Researcher: An arginine sits beside a proline at one end of this site, with methionines and tryptophans nearby. The target is a DUF4913 domain-containing protein from Curtobacterium, and we start from a 70-residue minibinder.

Target: MEGFDENEPEAADATPSLAIEPVYENVYEFVDGFVRPMFRRNPKQYLWAENWFDYPEVLDRFEAMWRAWEWDRLPDQAGMTAMAAFWKDTFDPLMDVITGEDGPFWRLAADKYKSSQADVPEMFPAQRPDDE

Starting binder: MSEVVERYRRELDALLDRLIAAGASEKEAHRAMVELFQRHIERYGYNYDERDDYTDLFALYYYEFLVRRQ

Predicted complex (target, then binder):
């Protein structure tokens, strides 16, 4: 009789649980503080728009990623191995869609980032939503 | 594990000790760990074939920070 609700740890009550302080205040801070610094790929093979937040699908996918990350970082709730799995089960699949040639950025040139750096892929550029 | 990734592990270990001693917040610790990753790959290079080693180490030390700061 162990078929528990743990497969969906609806951490008790979402409303009272909102007392848990997020590390990133919103999806924009999450993309700038985590996604862009940590996703290093050859810009000739991956698509990126500086105004990614103007693409509704991209915004929604990053929102989902951010919420998953904020949950997975909590070892008491998600378990000690959840963050390691986040990279393989959440981060990679979503980034493959977002930056892939069949994804929402499909109209961009794959080599938009003309990097001269040999060994370290450049960080994806960004503008903030307030920068017009 | 290559010698460059092993150096990253040692740098993470030292950073963890400093973060705990300083009483760093979770936000400060995560930012510092992201910055360490960036500095490390800029200084020593980044071999994408070792990406999982980097991300596994990052996750391990971030959780260790969360456990030890309690």
């Amino acid at each position: 009789m162990e078929g528990f609700d743990e497969n969906e740890p609806e951490a008790a009550d979402a409303t009272p649980s909102l007392a848990i302080e997020p590390v990133y205040e919103n999806v924009y801070e999450f993309v700038d503080g985590f996604v862009r610094p940590m996703f290093r790929r050859n810009p000739k093979q991956y698509l990126w728009a500086e105004n990614w937040f103007d693409y509704p699908e991209v915004l929604d996918r990053f929102e989902a990623m951010w919420r998953a990350w904020e949950w997975d970082r909590l070892p008491d709730q998600a378990g000690m191995t959840a963050m390691a799995a986040f990279w393989k089960d959440t981060f990679d699949p979503l980034m493959d869609v977002i930056t892939g040639e069949d994804g929402p950025f499909w109209r961009l040139a794959a080599d938009k980032y003309k990097s001269s750096q040999a060994d370290v892929p450049e960080m994806f550029p960004a503008q903030r939503p307030d920068d017009e | 594990m290559s010698e460059v990734v092993e150096r990253y592990r040692r740098e993470l270990d030292a950073l963890l000790d400093r973060l705990i001693a300083a009483g760093a917040s979770e936000k400060e610790a995560h930012r510092a760990m992201v910055e360490l990753f960036q500095r490390h790959i800029e200084r020593y290079g980044y071999n994408y074939d070792e990406r999982d080693d980097y991300t596994d180490l990052f996750a391990l030390y971030y959780y260790e920070f969360l456990v030890r700061r309690q």

Modeller: Every structure and shift in binding here is computed, not measured. Each round alters the reference, the best binder so far.

Researcher: What do Asp52Glu and Leu66Ile, in the binder's third helix, do?

Modeller: Predicted affinity rises, and both enter the reference. The longer Glu52 rests against target Lys88, which aspartate only grazed, while Ile66 keeps leucine's contact with target Pro75. Either change could be responsible.

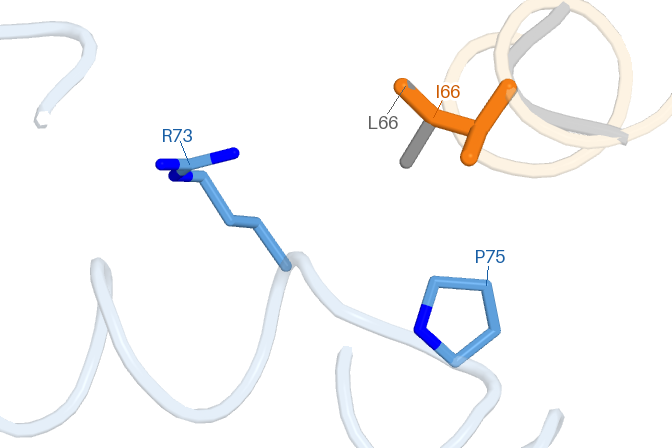
Leu66Ile beside target Arg73 and Pro75, with the old side chain gray, the new orange and target residues blue. In every panel, a dashed line is a polar contact in that particular model; only those that persist from model to model count as bonds in the text.

Researcher: And Val34Ser, in the second helix, with Glu52Arg?

Modeller: A large predicted loss, with no reliable placement of the binder. Serine may be too polar to replace valine against target Pro37 and Met38, and arginine may repel target Lys88.

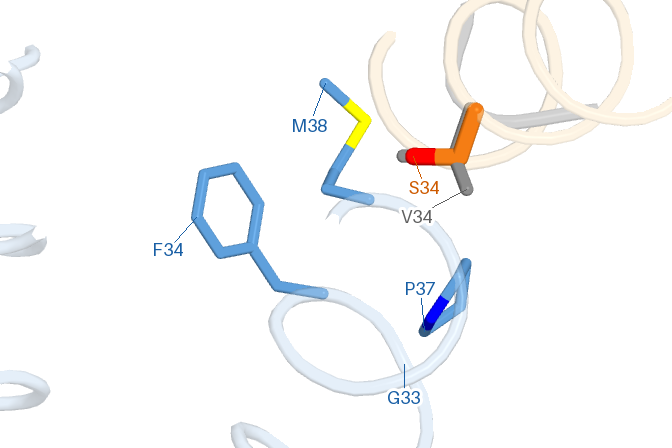
Val34Ser with target Phe34, Pro37 and Met38.

Researcher: Tyr48Phe, in the loop between those helices?

Modeller: It is predicted to be neutral and is not kept. The ring still lies against target Arg41, so the hydrogen bond tyrosine made there seems dispensable.

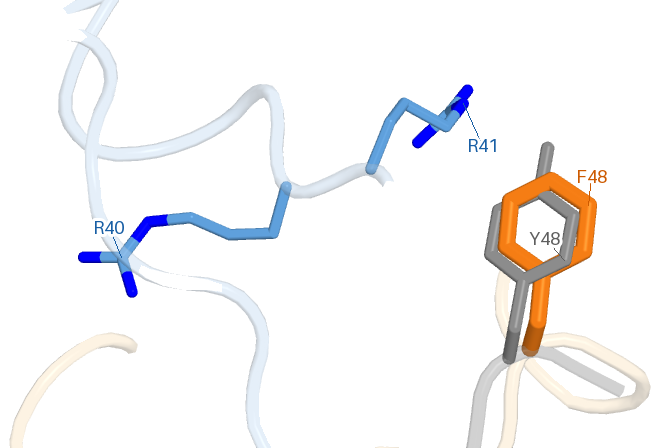
Tyr48Phe with target Arg40 and Arg41.

Researcher: What about Tyr63Phe, in the third helix?

Modeller: Predicted affinity falls sharply. The ring still meets target Arg73, Met80 and Met83, but leaves Pro75 and loses its hydrogen bonds to the backbone of Asp72, Gly79 and Met83. The hydroxyl probably anchors it, satisfying backbone groups that are costly to bury unpaired.

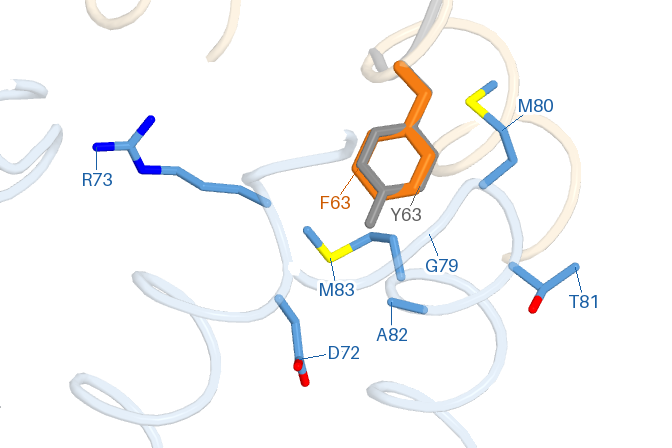
Tyr63Phe with target Asp72, Arg73, Gly79, Met80 and Met83.

Researcher: Ile41Val with Tyr62Lys?

Modeller: The pair is computed to be strongly unfavorable. The shorter valine loses target Val120 and hardly reaches Arg40. Lysine lies closer against target Trp69 and Arg73 than tyrosine did, but brings positive charge beside that arginine. Either could hurt.

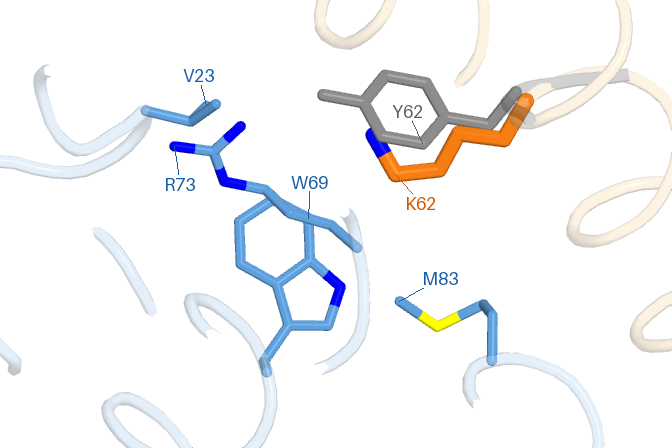
Tyr62Lys with target Trp69, Arg73 and Met83.

Researcher: How do Glu26Leu and Ala59Gln fare?

Modeller: Predicted binding is greatly reduced, and no dependable arrangement emerges. Leucine cannot make glutamate's salt bridge to target Arg73, and glutamine may be too big for alanine's place against target Met83 and Ala84.

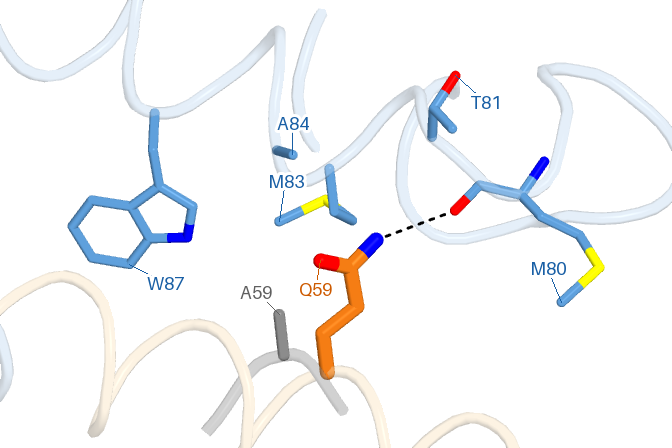
Ala59Gln with target Met83, Ala84 and Trp87.

Researcher: Glu42Asp, in the second helix?

Modeller: It is predicted to be deleterious. Glutamate only brushed target Val120, whereas aspartate forms a salt bridge with Arg40. Binder Phe58 loses target Phe34, but the contacts do not clearly explain the result.

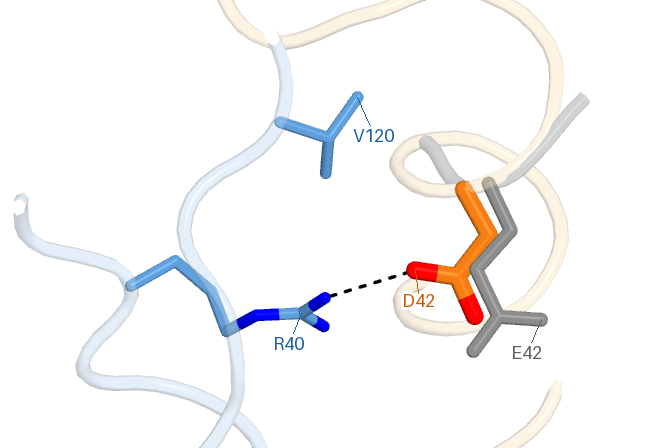
Glu42Asp with target Arg40 and Val120.

Researcher: Glu26Gln with Asp56Thr?

Modeller: A predicted loss. Glutamine trades the salt bridge with target Arg73 for a hydrogen bond and leaves Val23, while Thr56 gives up aspartate's faint contact with target Ala84. The missing negative charges may matter.

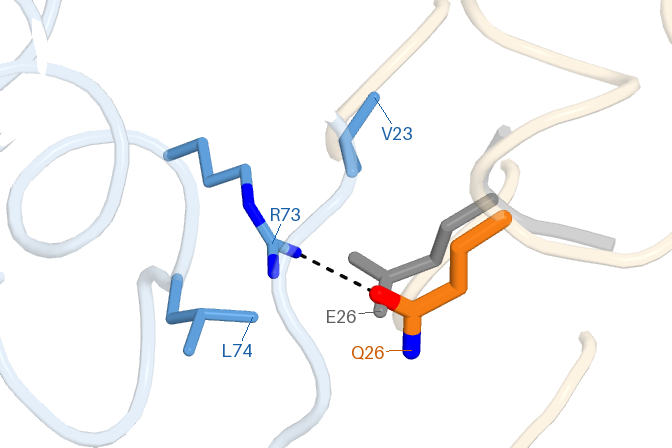
Glu26Gln with target Val23 and Arg73.

Researcher: Ala59Asn and Tyr62Phe, both in the third helix?

Modeller: Predicted affinity falls. Asparagine gains a hydrogen bond to target Trp87 and keeps Met83, but loses Ala84. Phe62, like the tyrosine, only skims target Trp69 and Arg73. Crowding at binder position 59 is possible, though not isolated.

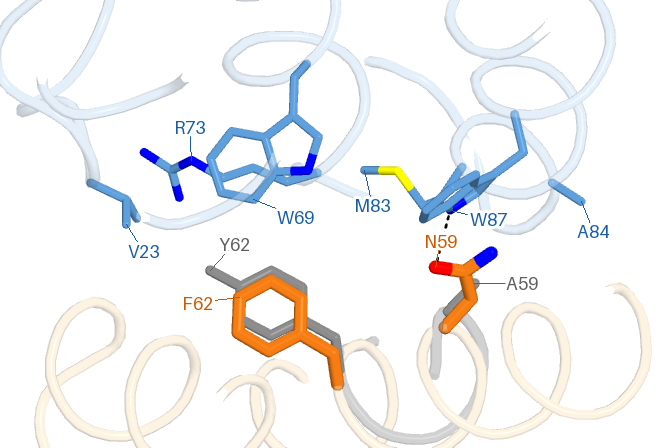
Ala59Asn and Tyr62Phe with target Trp69, Arg73, Met83, Ala84 and Trp87.

Researcher: And Phe37Tyr, in the second helix?

Modeller: This is computed to be unfavorable. Both rings sit against target Met38, but binder Ile41 now loses target Arg40, and binder Phe58 loses target Phe34. The added hydroxyl may disturb the surrounding fit.

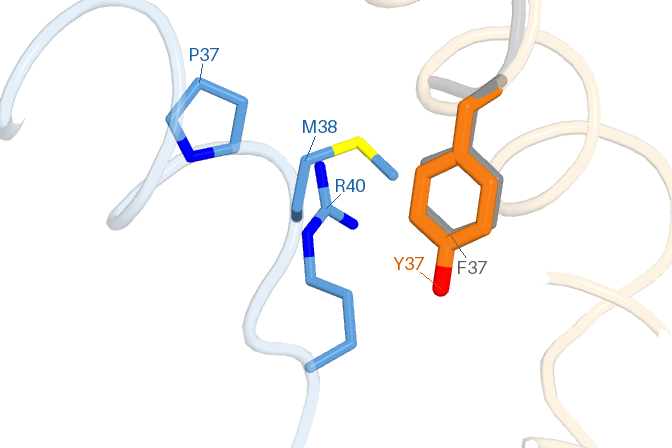
Phe37Tyr with target Pro37, Met38 and Arg40.

Researcher: Glu26Asp together with Tyr48Phe?

Modeller: Predicted binding is improved, and both join the reference. Asp26 leaves target Val23 but keeps the salt bridge to Arg73, and Phe48 stays against target Arg41 without the hydrogen bond. Since Tyr48Phe alone made no predicted difference, aspartate is the likelier cause, perhaps holding its charge in place with less flexibility.

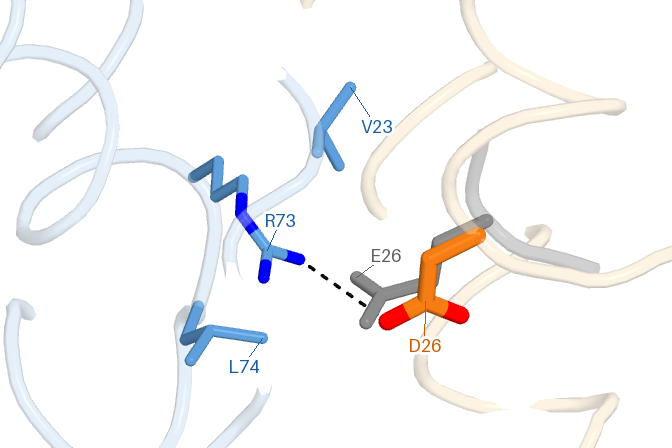
Glu26Asp with target Val23 and Arg73.

Researcher: Asp26Ile with Val67Ala?

Modeller: Predicted affinity falls steeply. Isoleucine gives up the salt bridge and only grazes target Val23 and Arg73, while alanine loses valine's light touch on target Pro75. The lost charge pair is the stronger suspect.

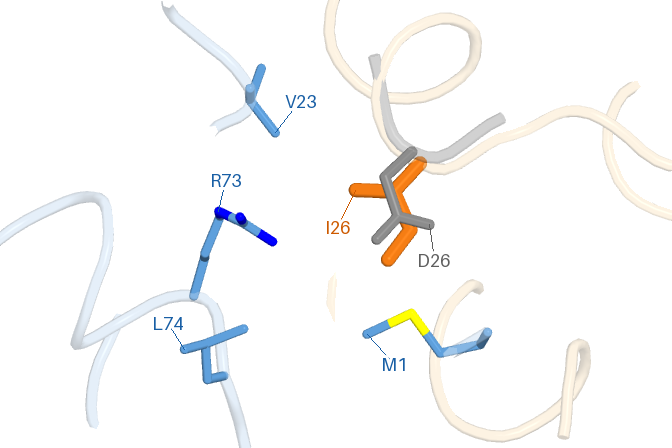
Asp26Ile with target Val23 and Arg73.

Researcher: What happens with Tyr46Phe, in the loop, and Ile66Leu?

Modeller: They bring a large predicted loss. Tyr46 lay against target Arg40 and Pro121, whereas phenylalanine scarcely reaches Arg40. Leu66 keeps target Pro75 but trades Leu74 for Arg73. A preference for isoleucine would fit the first round, although neither round separates it from its companion change.

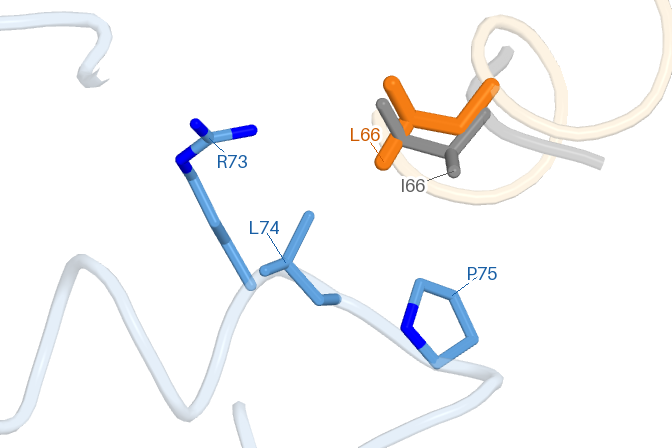
Ile66Leu with target Arg73, Leu74 and Pro75.

Researcher: His30Met, in the second helix?

Modeller: It is predicted to be beneficial and is carried forward. Methionine gives up histidine's hydrogen bond to target Tyr24, keeps contact with Tyr24, Phe34 and Trp69, and adds Val23. A flexible nonpolar chain probably suits this aromatic pocket better. Elsewhere, binder Phe58 gains target Phe34 and Trp87, and binder Glu52 forms a salt bridge with target Lys88.

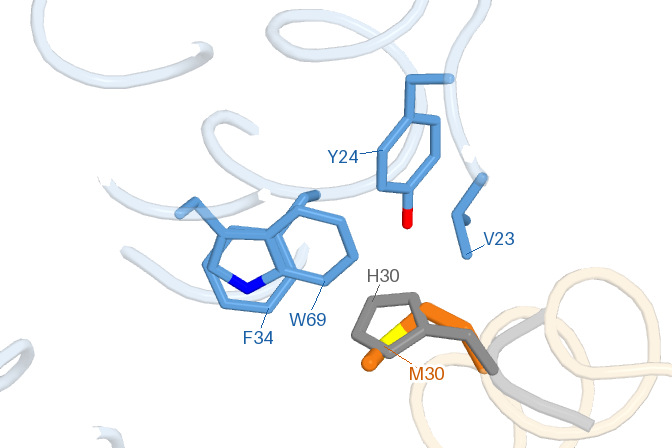
His30Met with target Val23, Tyr24, Phe34 and Trp69.

Researcher: Phe58Trp with Ala59Pro?

Modeller: Predicted binding is much reduced. Tryptophan adds target Met83 to phenylalanine's contacts with Phe34, Met38 and Trp87, but proline loses target Ala84, and the salt bridges from binder Arg51 and Glu52 disappear. Proline may distort the helix, or the larger ring may displace it.

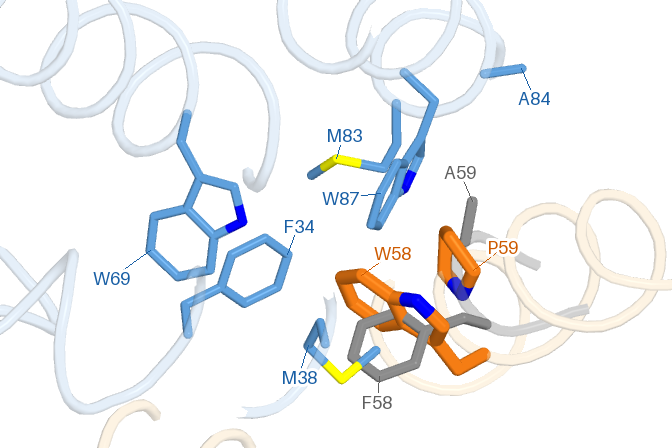
Phe58Trp and Ala59Pro with target Phe34, Met38, Met83, Ala84 and Trp87.

Researcher: Arg51Trp, early in the third helix?

Modeller: Predicted binding is essentially unchanged, so the reference stands. Arginine made a salt bridge with target Asp92 but sat near the like charge of Arg41. Tryptophan hydrogen-bonds to Asp92 and nestles against target Met38, Trp87 and Phe91, apparently an even trade.

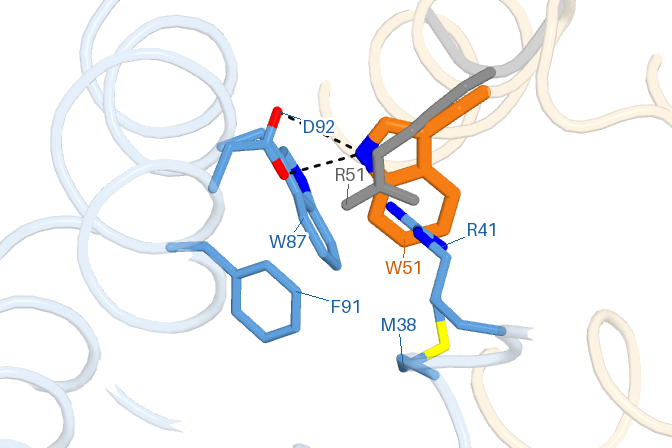
Arg51Trp with target Met38, Arg41, Trp87, Phe91 and Asp92.

Researcher: Lys27Trp with Tyr63Phe?

Modeller: Together they are predicted to be strongly deleterious. Tryptophan rests on target Val23 as lysine did. Phe63 again lacks the backbone hydrogen bonds, and here also leaves target Arg73 and Met83. Its earlier result suggests it could explain the loss alone.

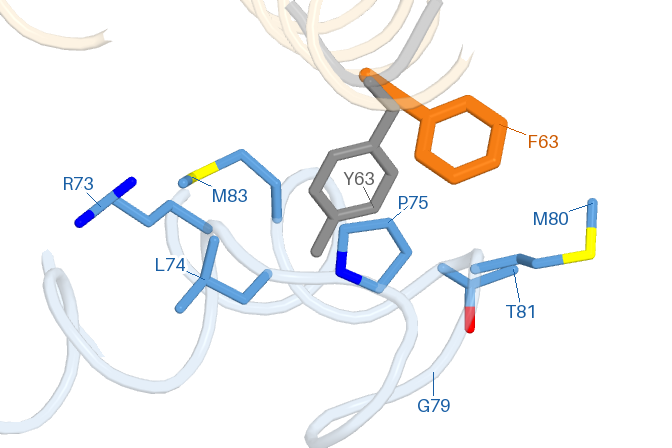
Tyr63Phe with target Arg73, Pro75, Gly79, Met80 and Met83.

Researcher: Which design comes out best?

Modeller: The one carrying Glu26Asp, His30Met, Tyr48Phe, Asp52Glu and Leu66Ile. Its interface is confidently modelled, with predicted affinity far above the start.

Final binder: MSEVVERYRRELDALLDRLIAAGASDKEAMRAMVELFQRHIERYGYNFDEREDYTDLFALYYYEFIVRRQ

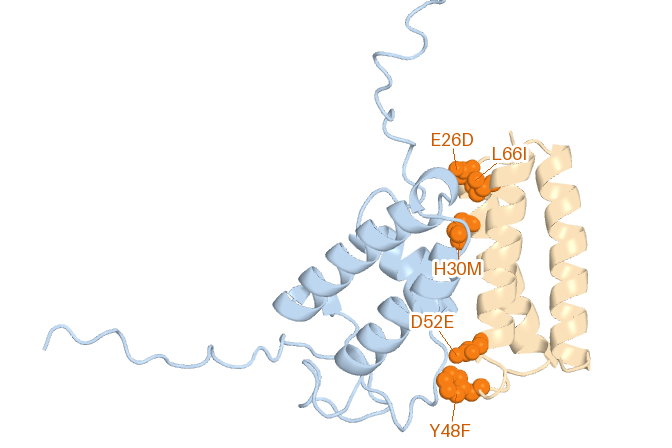
The final complex, with the target pale blue, the binder pale orange and changed side chains as orange spheres.

Researcher: So what does this target want from a binder?

Modeller: The predictions most clearly favor binder Tyr63, whose hydroxyl reaches the target's backbone, and Met30 in the pocket of target Tyr24, Phe34 and Trp69. They also favor an acid at binder position 26, preferably aspartate, facing target Arg73, and plain phenylalanine at binder position 37 against target Met38.

Paired changes give weaker support for binder Val34 and Phe58 around target Met38, a small Ala59 against target Met83 and Ala84, Ile66 on target Pro75, Glu52 opposite target Lys88, and Ile41 and Tyr46 along target Arg40. Binder position 48 accepts tyrosine or phenylalanine, and 51 arginine or tryptophan.

The predictions argue against removing the binder's Tyr63 hydroxyl or shortening its Glu42 and, less certainly, against neutralizing position 26, enlarging position 59, or placing positive charge opposite target Arg73 or Lys88.